# Designing a minibinder against TsaE

The target was the bacterial tRNA threonylcarbamoyladenosine biosynthesis protein TsaE.

Target sequence: MIVFKQSLKISKEIYKSNSPSQTQKIAAGLAAKIKSGVIALTGSLGAGKTTFTQGFAKGLGITEKVASPTFMLIRQHPIPKLEKNLYHIDLYRLEDPIDIKSLGIEEIINNPENLSLIEWAEKIKDQLPQNTIFVNIKIIAGEKRVIEVESGLV

Starting binder sequence: SEVARRLQAILAESRKTQAALQKLVFAMPGIDPRLKEFLERFLDRFMEGYFAFKKRVREFEARERAQ

The two are predicted to dock like this:
Amino acid sequence: MIVFKQSLKISKEIYKSNSPSQTQKIAAGLAAKIKSGVIALTGSLGAGKTTFTQGFAKGLGITEKVASPTFMLIRQHPIPKLEKNLYHIDLYRLEDPIDIKSLGIEEIINNPENLSLIEWAEKIKDQLPQNTIFVNIKIIAGEKRVIEVESGLV
Amino acid sequence: SEVARRLQAILAESRKTQAALQKLVFAMPGIDPRLKEFLERFLDRFMEGYFAFKKRVREFEARERAQ
């Protein structure tokens, strides 16, 4: 039996943002298209990961306050009309893989029906599902950002 | 050492408490909103203490190895 390497289309979209409001609009647009799975946010401190998360939550119709960071690593927000929750995971405080297991993060991100948005996702890159969507936010100047959205590989 | 083992046992119990609090705060239907808000604040402070304590345990274990 010859094993063929399965090839997937790598989709990469680049968005430019000149303000927190534009970052939130971009995130809301993605929320219209993505109803399940894992979205992995990367970028330096202050790049706008929490701003993106707020826009994404707004795009899902979530009205309660979405705030990060906290010492709690996981919050859930009910999504109107979908009868499920957005899992907002912020790994800024994560230092040890045993906390991933004890907090149930693996169970959350490996359930294909869940919708998870993970800040500081590079800390668990090796545990992310194959179909994870990566969103990298780069600071250009002032309030200007480049947001790169890339589909996960097989 | 016996001290290091007991400290690790305390960390393990702390992780169980974290999991139980998370289930109560985020997964239990019908929880009183005022109780939920209190438990969220409590869990946040508990997690802060856990991470600080875990850091100290690791520092202690590292010093034991280095002598």

All structures and binding effects described here were computed, and none was tested by experiment.

## Q18M and P29N

The model suggested that Q18M with P29N left affinity far higher than before. The starting binder could not be placed reliably on the target. In the mutant, M18 in the binder's first helix lay against target L103, a natural hydrophobic pairing. N29, in the binder's loop, hydrogen-bonded to target Q76, which proline's side chain cannot do, and touched target P78. Either substitution may have settled the pose, and the pair became the running best.

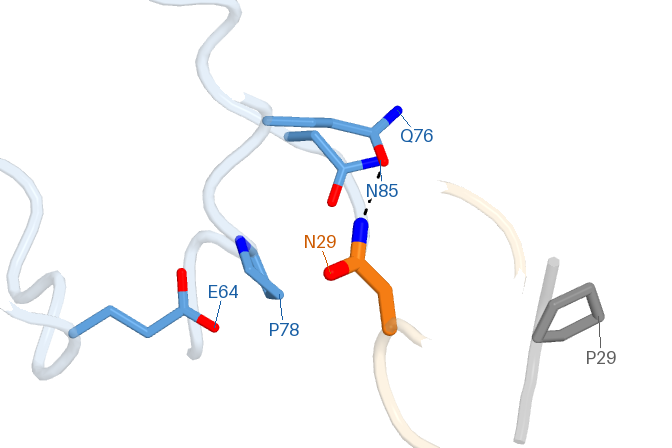
P29N near target Q76 and P78, with the old binder laid onto the new pose, the old side chain gray, the new one orange and target residues blue. Throughout, dashed lines are the polar contacts of just the one model drawn; the text follows the consensus of the predictions, so the two can differ.

## E40P and L43G

E40P with L43G greatly weakened predicted binding. Both residues, in the binder's second helix, had rested on target M72, and E40 had formed a salt bridge with target R75. Their replacements hardly reached the target, and binder N29 lost its contacts too. Proline and glycine also tend to destabilize helices, which may have added to the cost. The mutant was discarded.

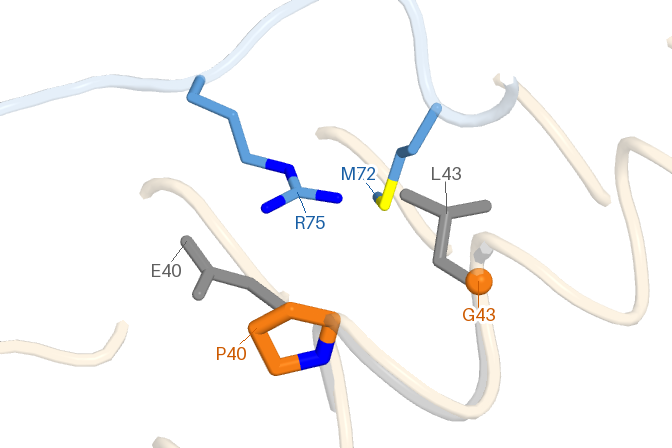
E40P and L43G beside target M72 and R75.

## N29Q, F51W and K54Q

With N29Q, F51W and K54Q, predicted binding moved upward. In the second helix, F51 had contacted only target R93. The larger W51 also reached target F71, L73 and D99, and hydrogen-bonded to the F71 backbone, something phenylalanine's ring cannot do. Binder Q54 replaced a salt bridge to target D99 with a hydrogen bond, while Q29 stayed against target Q76 and P78 without its predecessor's hydrogen bond. Tryptophan was a plausible source of the gain, though it was not tested alone. All three were carried forward.

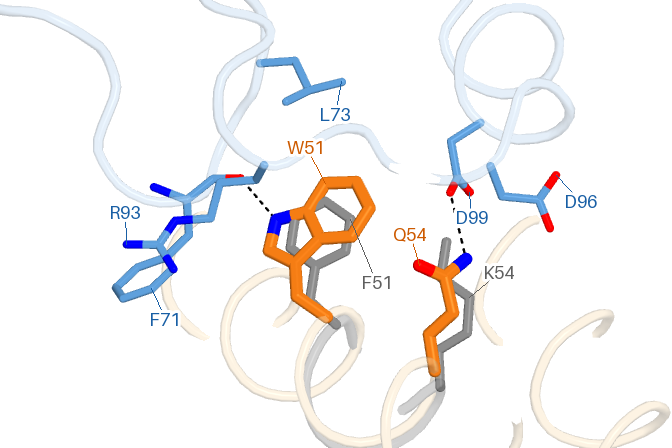
F51W and K54Q among target F71, L73, R93, D96 and D99.

## A19G and V25I

A19G with V25I boosted predicted affinity. Both lay in the first helix, at the margin of the interface. Binder G19 grazed target S102 and L103, where alanine had grazed only S102, and I25 brushed target Q76 as valine had. Such faint contacts did not explain the gain. Both substitutions joined the running best.

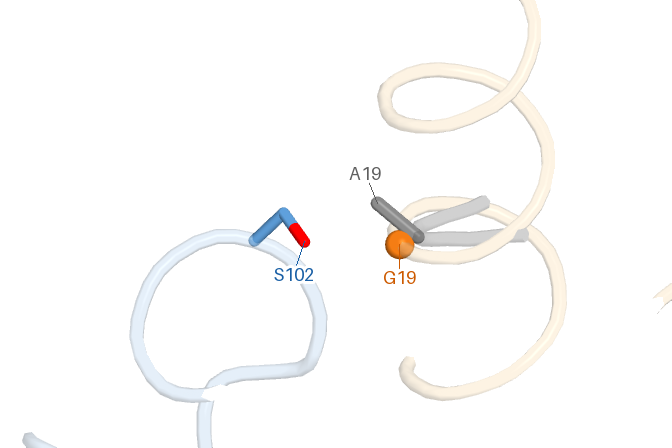
A19G beside target S102.

## F38E and F42Y

The model suggested that F38E with F42Y left affinity about where it was. Neither second-helix position held a lasting contact with the target before or after, which probably explained why even a new charge was tolerated. The running best was unchanged.

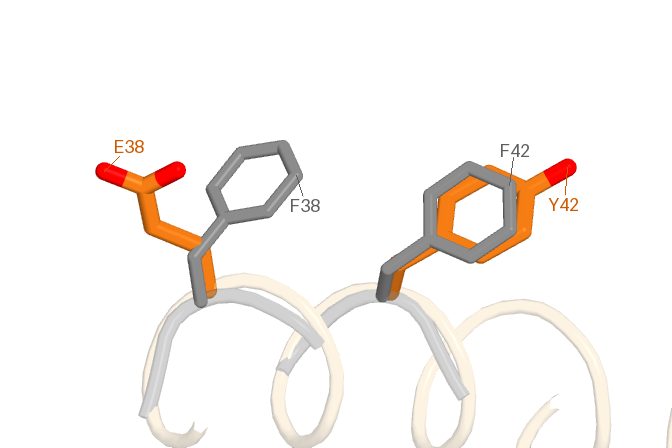
F38E and F42Y, with no target residue close enough to draw.

## Q29R and D44W

Q29R with D44W was predicted to weaken binding severely, and the mutant had no dependable pose. Binder Q29 had lain against target Q76 and P78. D44, in the second helix, had fitted against a target loop, hydrogen-bonding to T70 and the backbone of F71 and M72. Tryptophan was probably too bulky to take over that role, although arginine may have contributed. Neither was kept.

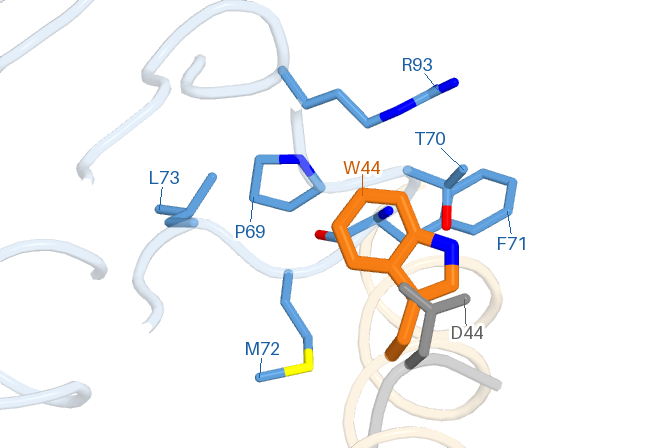
D44W near target T70, F71 and M72, with the mutant laid onto the earlier design's pose.

## R45K, W51F and Q54K

For R45K, W51F and Q54K, the predicted direction of binding was downward. Binder position 45 made no stable contact either way. F51 retained only target R93, giving up tryptophan's backbone hydrogen bond and wider packing. Binder K54 formed salt bridges with target D96 and D99, and binder R58 gained one with D96. These charge pairs apparently could not replace the lost contacts, and the mutant was dropped.

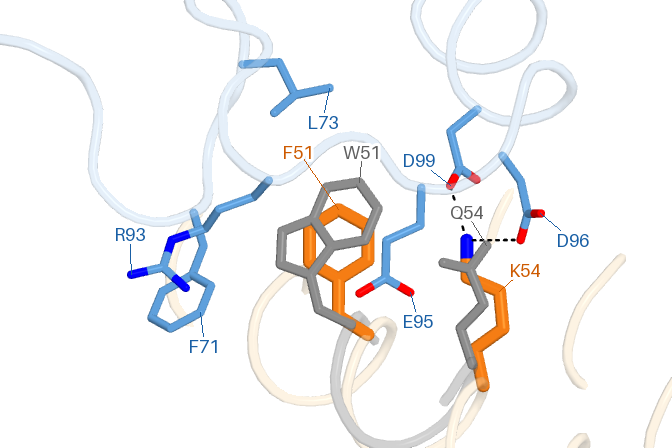
W51F and Q54K among target F71, L73, R93, D96 and D99.

## D44N and Q54M

D44N with Q54M severely compromised predicted affinity. Binder N44 preserved the hydrogen bonds to the target loop but lost the negative charge and the packing against M72. M54 touched target D96 instead of bonding to D99. Elsewhere, binder E40 lost its salt bridge and W51 its backbone hydrogen bond, despite new contacts with target L94 and E95. Preserving the local bonds was therefore insufficient, and both substitutions were rejected.

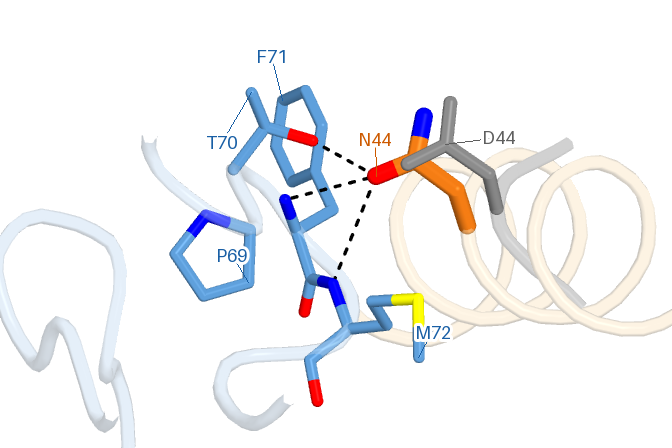
D44N beside target T70, F71 and M72.

## R45N, Y50F and Q54N

The model suggested that R45N, Y50F and Q54N left affinity far lower. Binder position 45 remained out of contact. Y50 and Q54, a helical turn apart, had both hydrogen-bonded to target D99. Phenylalanine lacked the hydroxyl, and the shorter asparagine only skimmed target E95. Binder R15 gained salt bridges to target D96 and D99, but W51 lost much of its hold. The donors around D99 seemed important, and the running best stood.

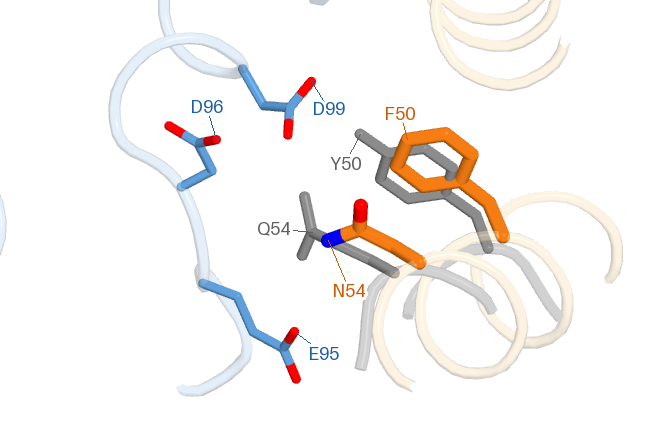
Y50F and Q54N near target E95, D96 and D99.

## E40R, L43Q and Q54H

E40R, L43Q and Q54H sharply weakened predicted binding, leaving no trustworthy pose. Arginine put a positive charge where binder E40 had paired with target R75, glutamine made a hydrophobic partner of target M72 polar, and histidine replaced a donor to target D99. Charge repulsion was a likely factor, but the effects could not be separated. None was retained.

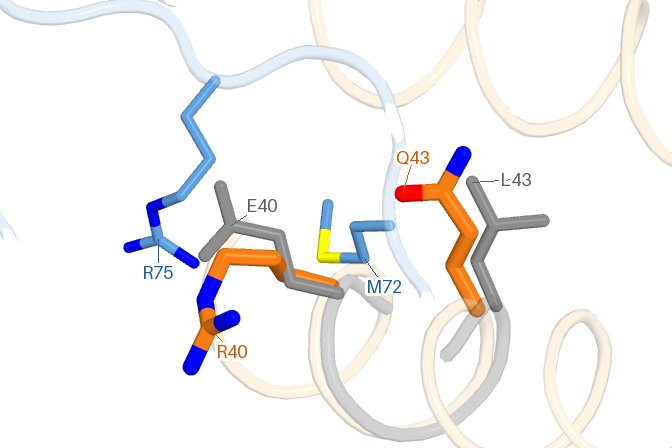
E40R and L43Q beside target M72 and R75.

## R15Y and F26Y

With R15Y and F26Y, both in the first helix, predicted binding fell steeply. Binder R15 had lain along target I98 and S102, whereas Y15 bonded to the backbone of target D99 and touched L103. Binder Y26 kept phenylalanine's contacts with target I74, Q76, Y87 and I108, adding M72 and a hydrogen bond to the I74 backbone. However, the pose shifted, costing binder Q29 its contacts and E40 its salt bridge. The new bonds seemed to come at the expense of the overall fit, and the mutant was set aside.

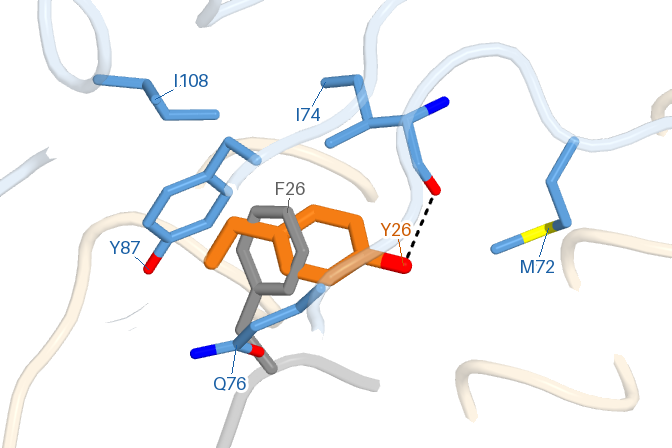
F26Y among target M72, I74, Q76, Y87 and I108.

## R45M and E48M

R45M with E48M compromised predicted affinity. In the second helix, position 45 still had no regular partner, and M48 leaned on target F71 just as glutamate had. The contacts offered no clear explanation for the decline, and neither methionine was kept.

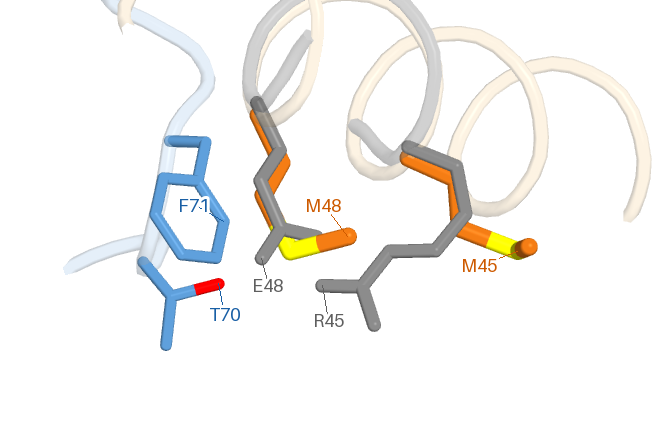
R45M and E48M near target T70 and F71.

## R15K, F26M and L43Q

The model suggested that R15K, F26M and L43Q left affinity much lower. Binder K15 exchanged target I98 and S102 for a salt bridge with D99, while binder Y50 lost its hold on that aspartate, perhaps through competition. M26 no longer reached target I74, and Q43 still met target M72 but with a polar side chain. Binder M47 also lost target L103. Poorer hydrophobic packing plausibly contributed, and the mutant was discarded.

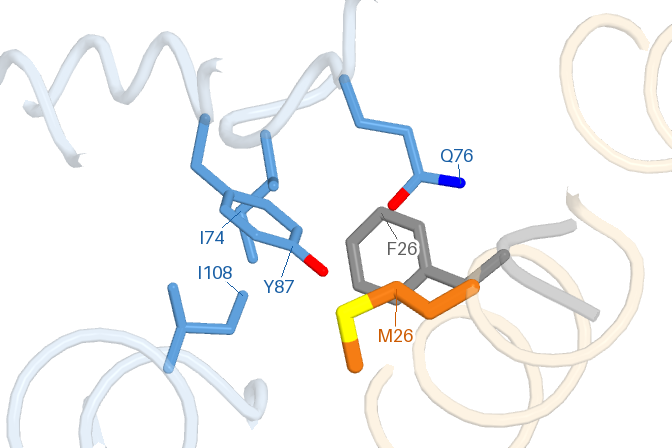
F26M among target I74, Q76, Y87 and I108.

## G19E, F26Y and E48P

G19E, F26Y and E48P were predicted to weaken binding greatly. Binder E19 made a backbone-to-backbone hydrogen bond with target S102, but Y26 lost target I74. P48 still touched target F71, yet binder D44 and M47 no longer packed against target M72, possibly because proline distorted their helix. The running best was retained.

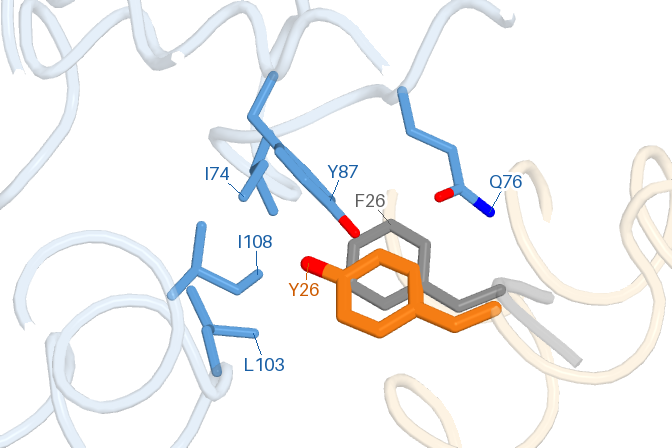
F26Y among target I74, Q76, Y87, L103 and I108.

## M47V and E48D

For M47V with E48D, predicted binding moved sharply downward. The long binder M47 had spanned target F71, M72 and L103, whereas valine only grazed L103. D48 traded contact with target F71 for a salt bridge to R93. Binder L43 also lost target M72, and D44 its bond to target T70. Shortening these side chains probably hollowed out the interface, and neither change was adopted.

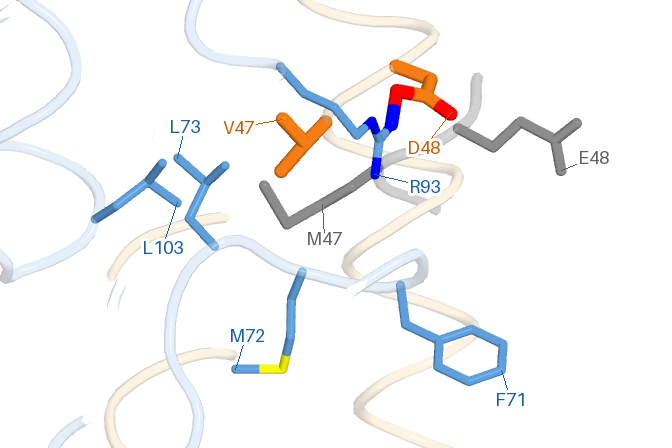
M47V and E48D among target F71, M72, R93 and L103.

## L43D, M47L and E48Y

L43D, M47L and E48Y heavily compromised predicted affinity, and the binder's placement became uncertain. All three positions had contacted target F71 or M72. Aspartate brought a charge to a hydrophobic contact, leucine had less reach than methionine, and tyrosine added bulk. Any of these could have disrupted the fit, and all were rejected.

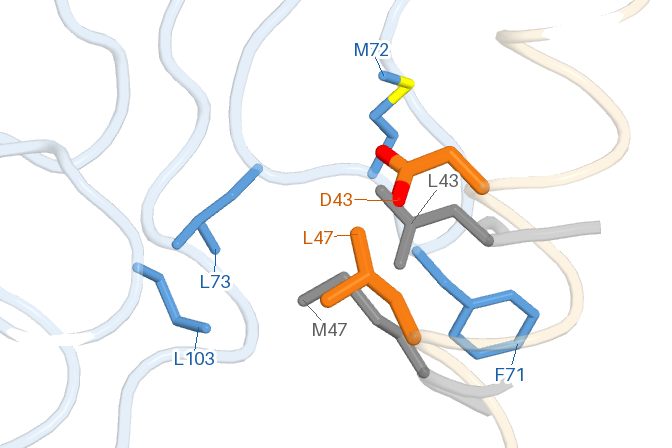
L43D and M47L near target F71, M72, L73 and L103.

## E40L and W51V

The model suggested that E40L with W51V left affinity far lower, with no reliable pose. Leucine could not form the salt bridge to target R75. Valine had neither tryptophan's broad ring nor its donor for the backbone of target F71. The binder had probably lost anchors at two separate points along its second helix, and the mutant was dropped.

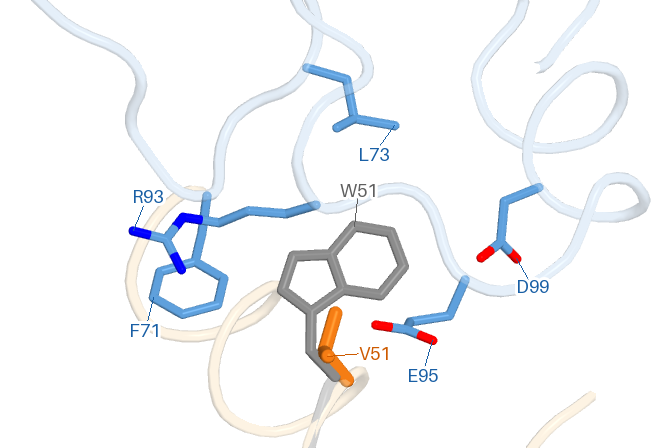
W51V among target F71, L73, R93 and D99.

## Q22M and E40Q

Q22M with E40Q greatly weakened predicted binding. In the first helix, M22 kept glutamine's contact with target I74 and added L103 and G104. The neutral Q40 still touched target R75 but lost the salt bridge and target M72, while binder D44 lost its bonds to target T70 and F71. The extra packing apparently did not offset these losses, and neither substitution was kept.

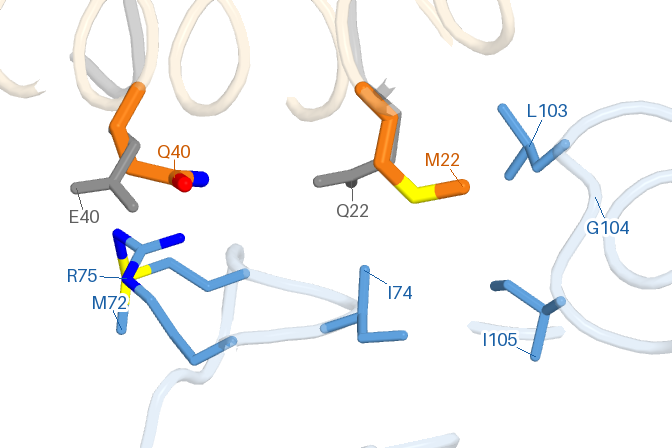
Q22M and E40Q near target M72, I74, R75, L103 and G104.

## R15N and Y50N

With R15N and Y50N, predicted binding dropped substantially. Binder N15 only skimmed target D99 and S102, and N50 lost tyrosine's packing and hydrogen bond with D99. Asparagine seemed too short at both sites. Despite new hydrogen bonds elsewhere, binder F26 lost target I108 and Q29 lost target Q76 and P78. The mutant was not adopted.

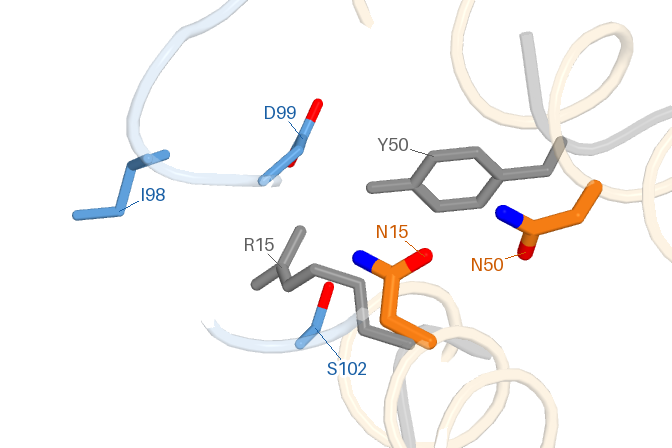
R15N and Y50N near target I98, D99 and S102.

## The final design and what the predictions favored

The best design overall carried Q18M, A19G, V25I, P29Q, F51W and K54Q. Its interface was confidently modelled, and its predicted binding was far better than at the start.

Final binder sequence: SEVARRLQAILAESRKTMGALQKLIFAMQGIDPRLKEFLERFLDRFMEGYWAFQKRVREFEARERAQ

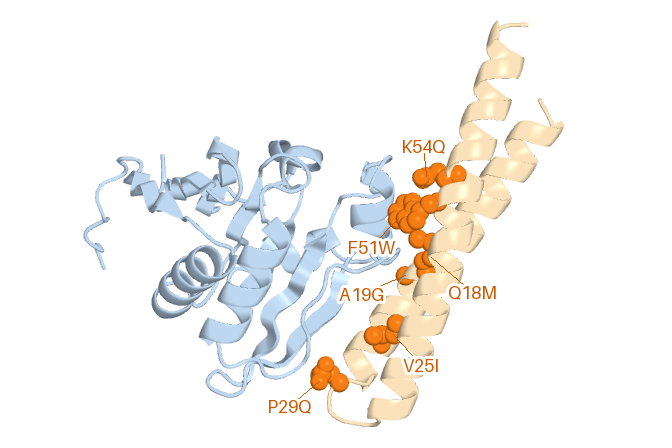
The whole final complex, with the target pale blue, the binder pale orange and side chains that differ from the start as orange spheres.

Because substitutions came in groups, preferences at single positions remained inferences. On the binder's second helix, the predictions favored acidic E40 opposite target R75 and compact D44 bonded to the target's T70–M72 loop. Hydrophobic L43 and M47 covered target M72, with E48 alongside target F71. W51 supplied a broad ring and a hydrogen bond to the target backbone, while Y50 and Q54 provided neutral donors long enough to reach target D99.

On the first helix and loop, the favored residues were a long R15 along target I98 and S102, hydrophobic M18 against target L103, and aromatic F26 among target I74, Q76, Y87 and I108. Binder Q22 and Q29 added contacts with the target's strands.

The predictions argued against proline or glycine at the second helix's contact positions, loss of the acids at binder positions 40 and 44, polar residues at 43, tyrosine at 26, and shorter side chains at 15, 47, 50 and 51. New salt bridges or hydrogen bonds were not enough when established contacts were lost with them.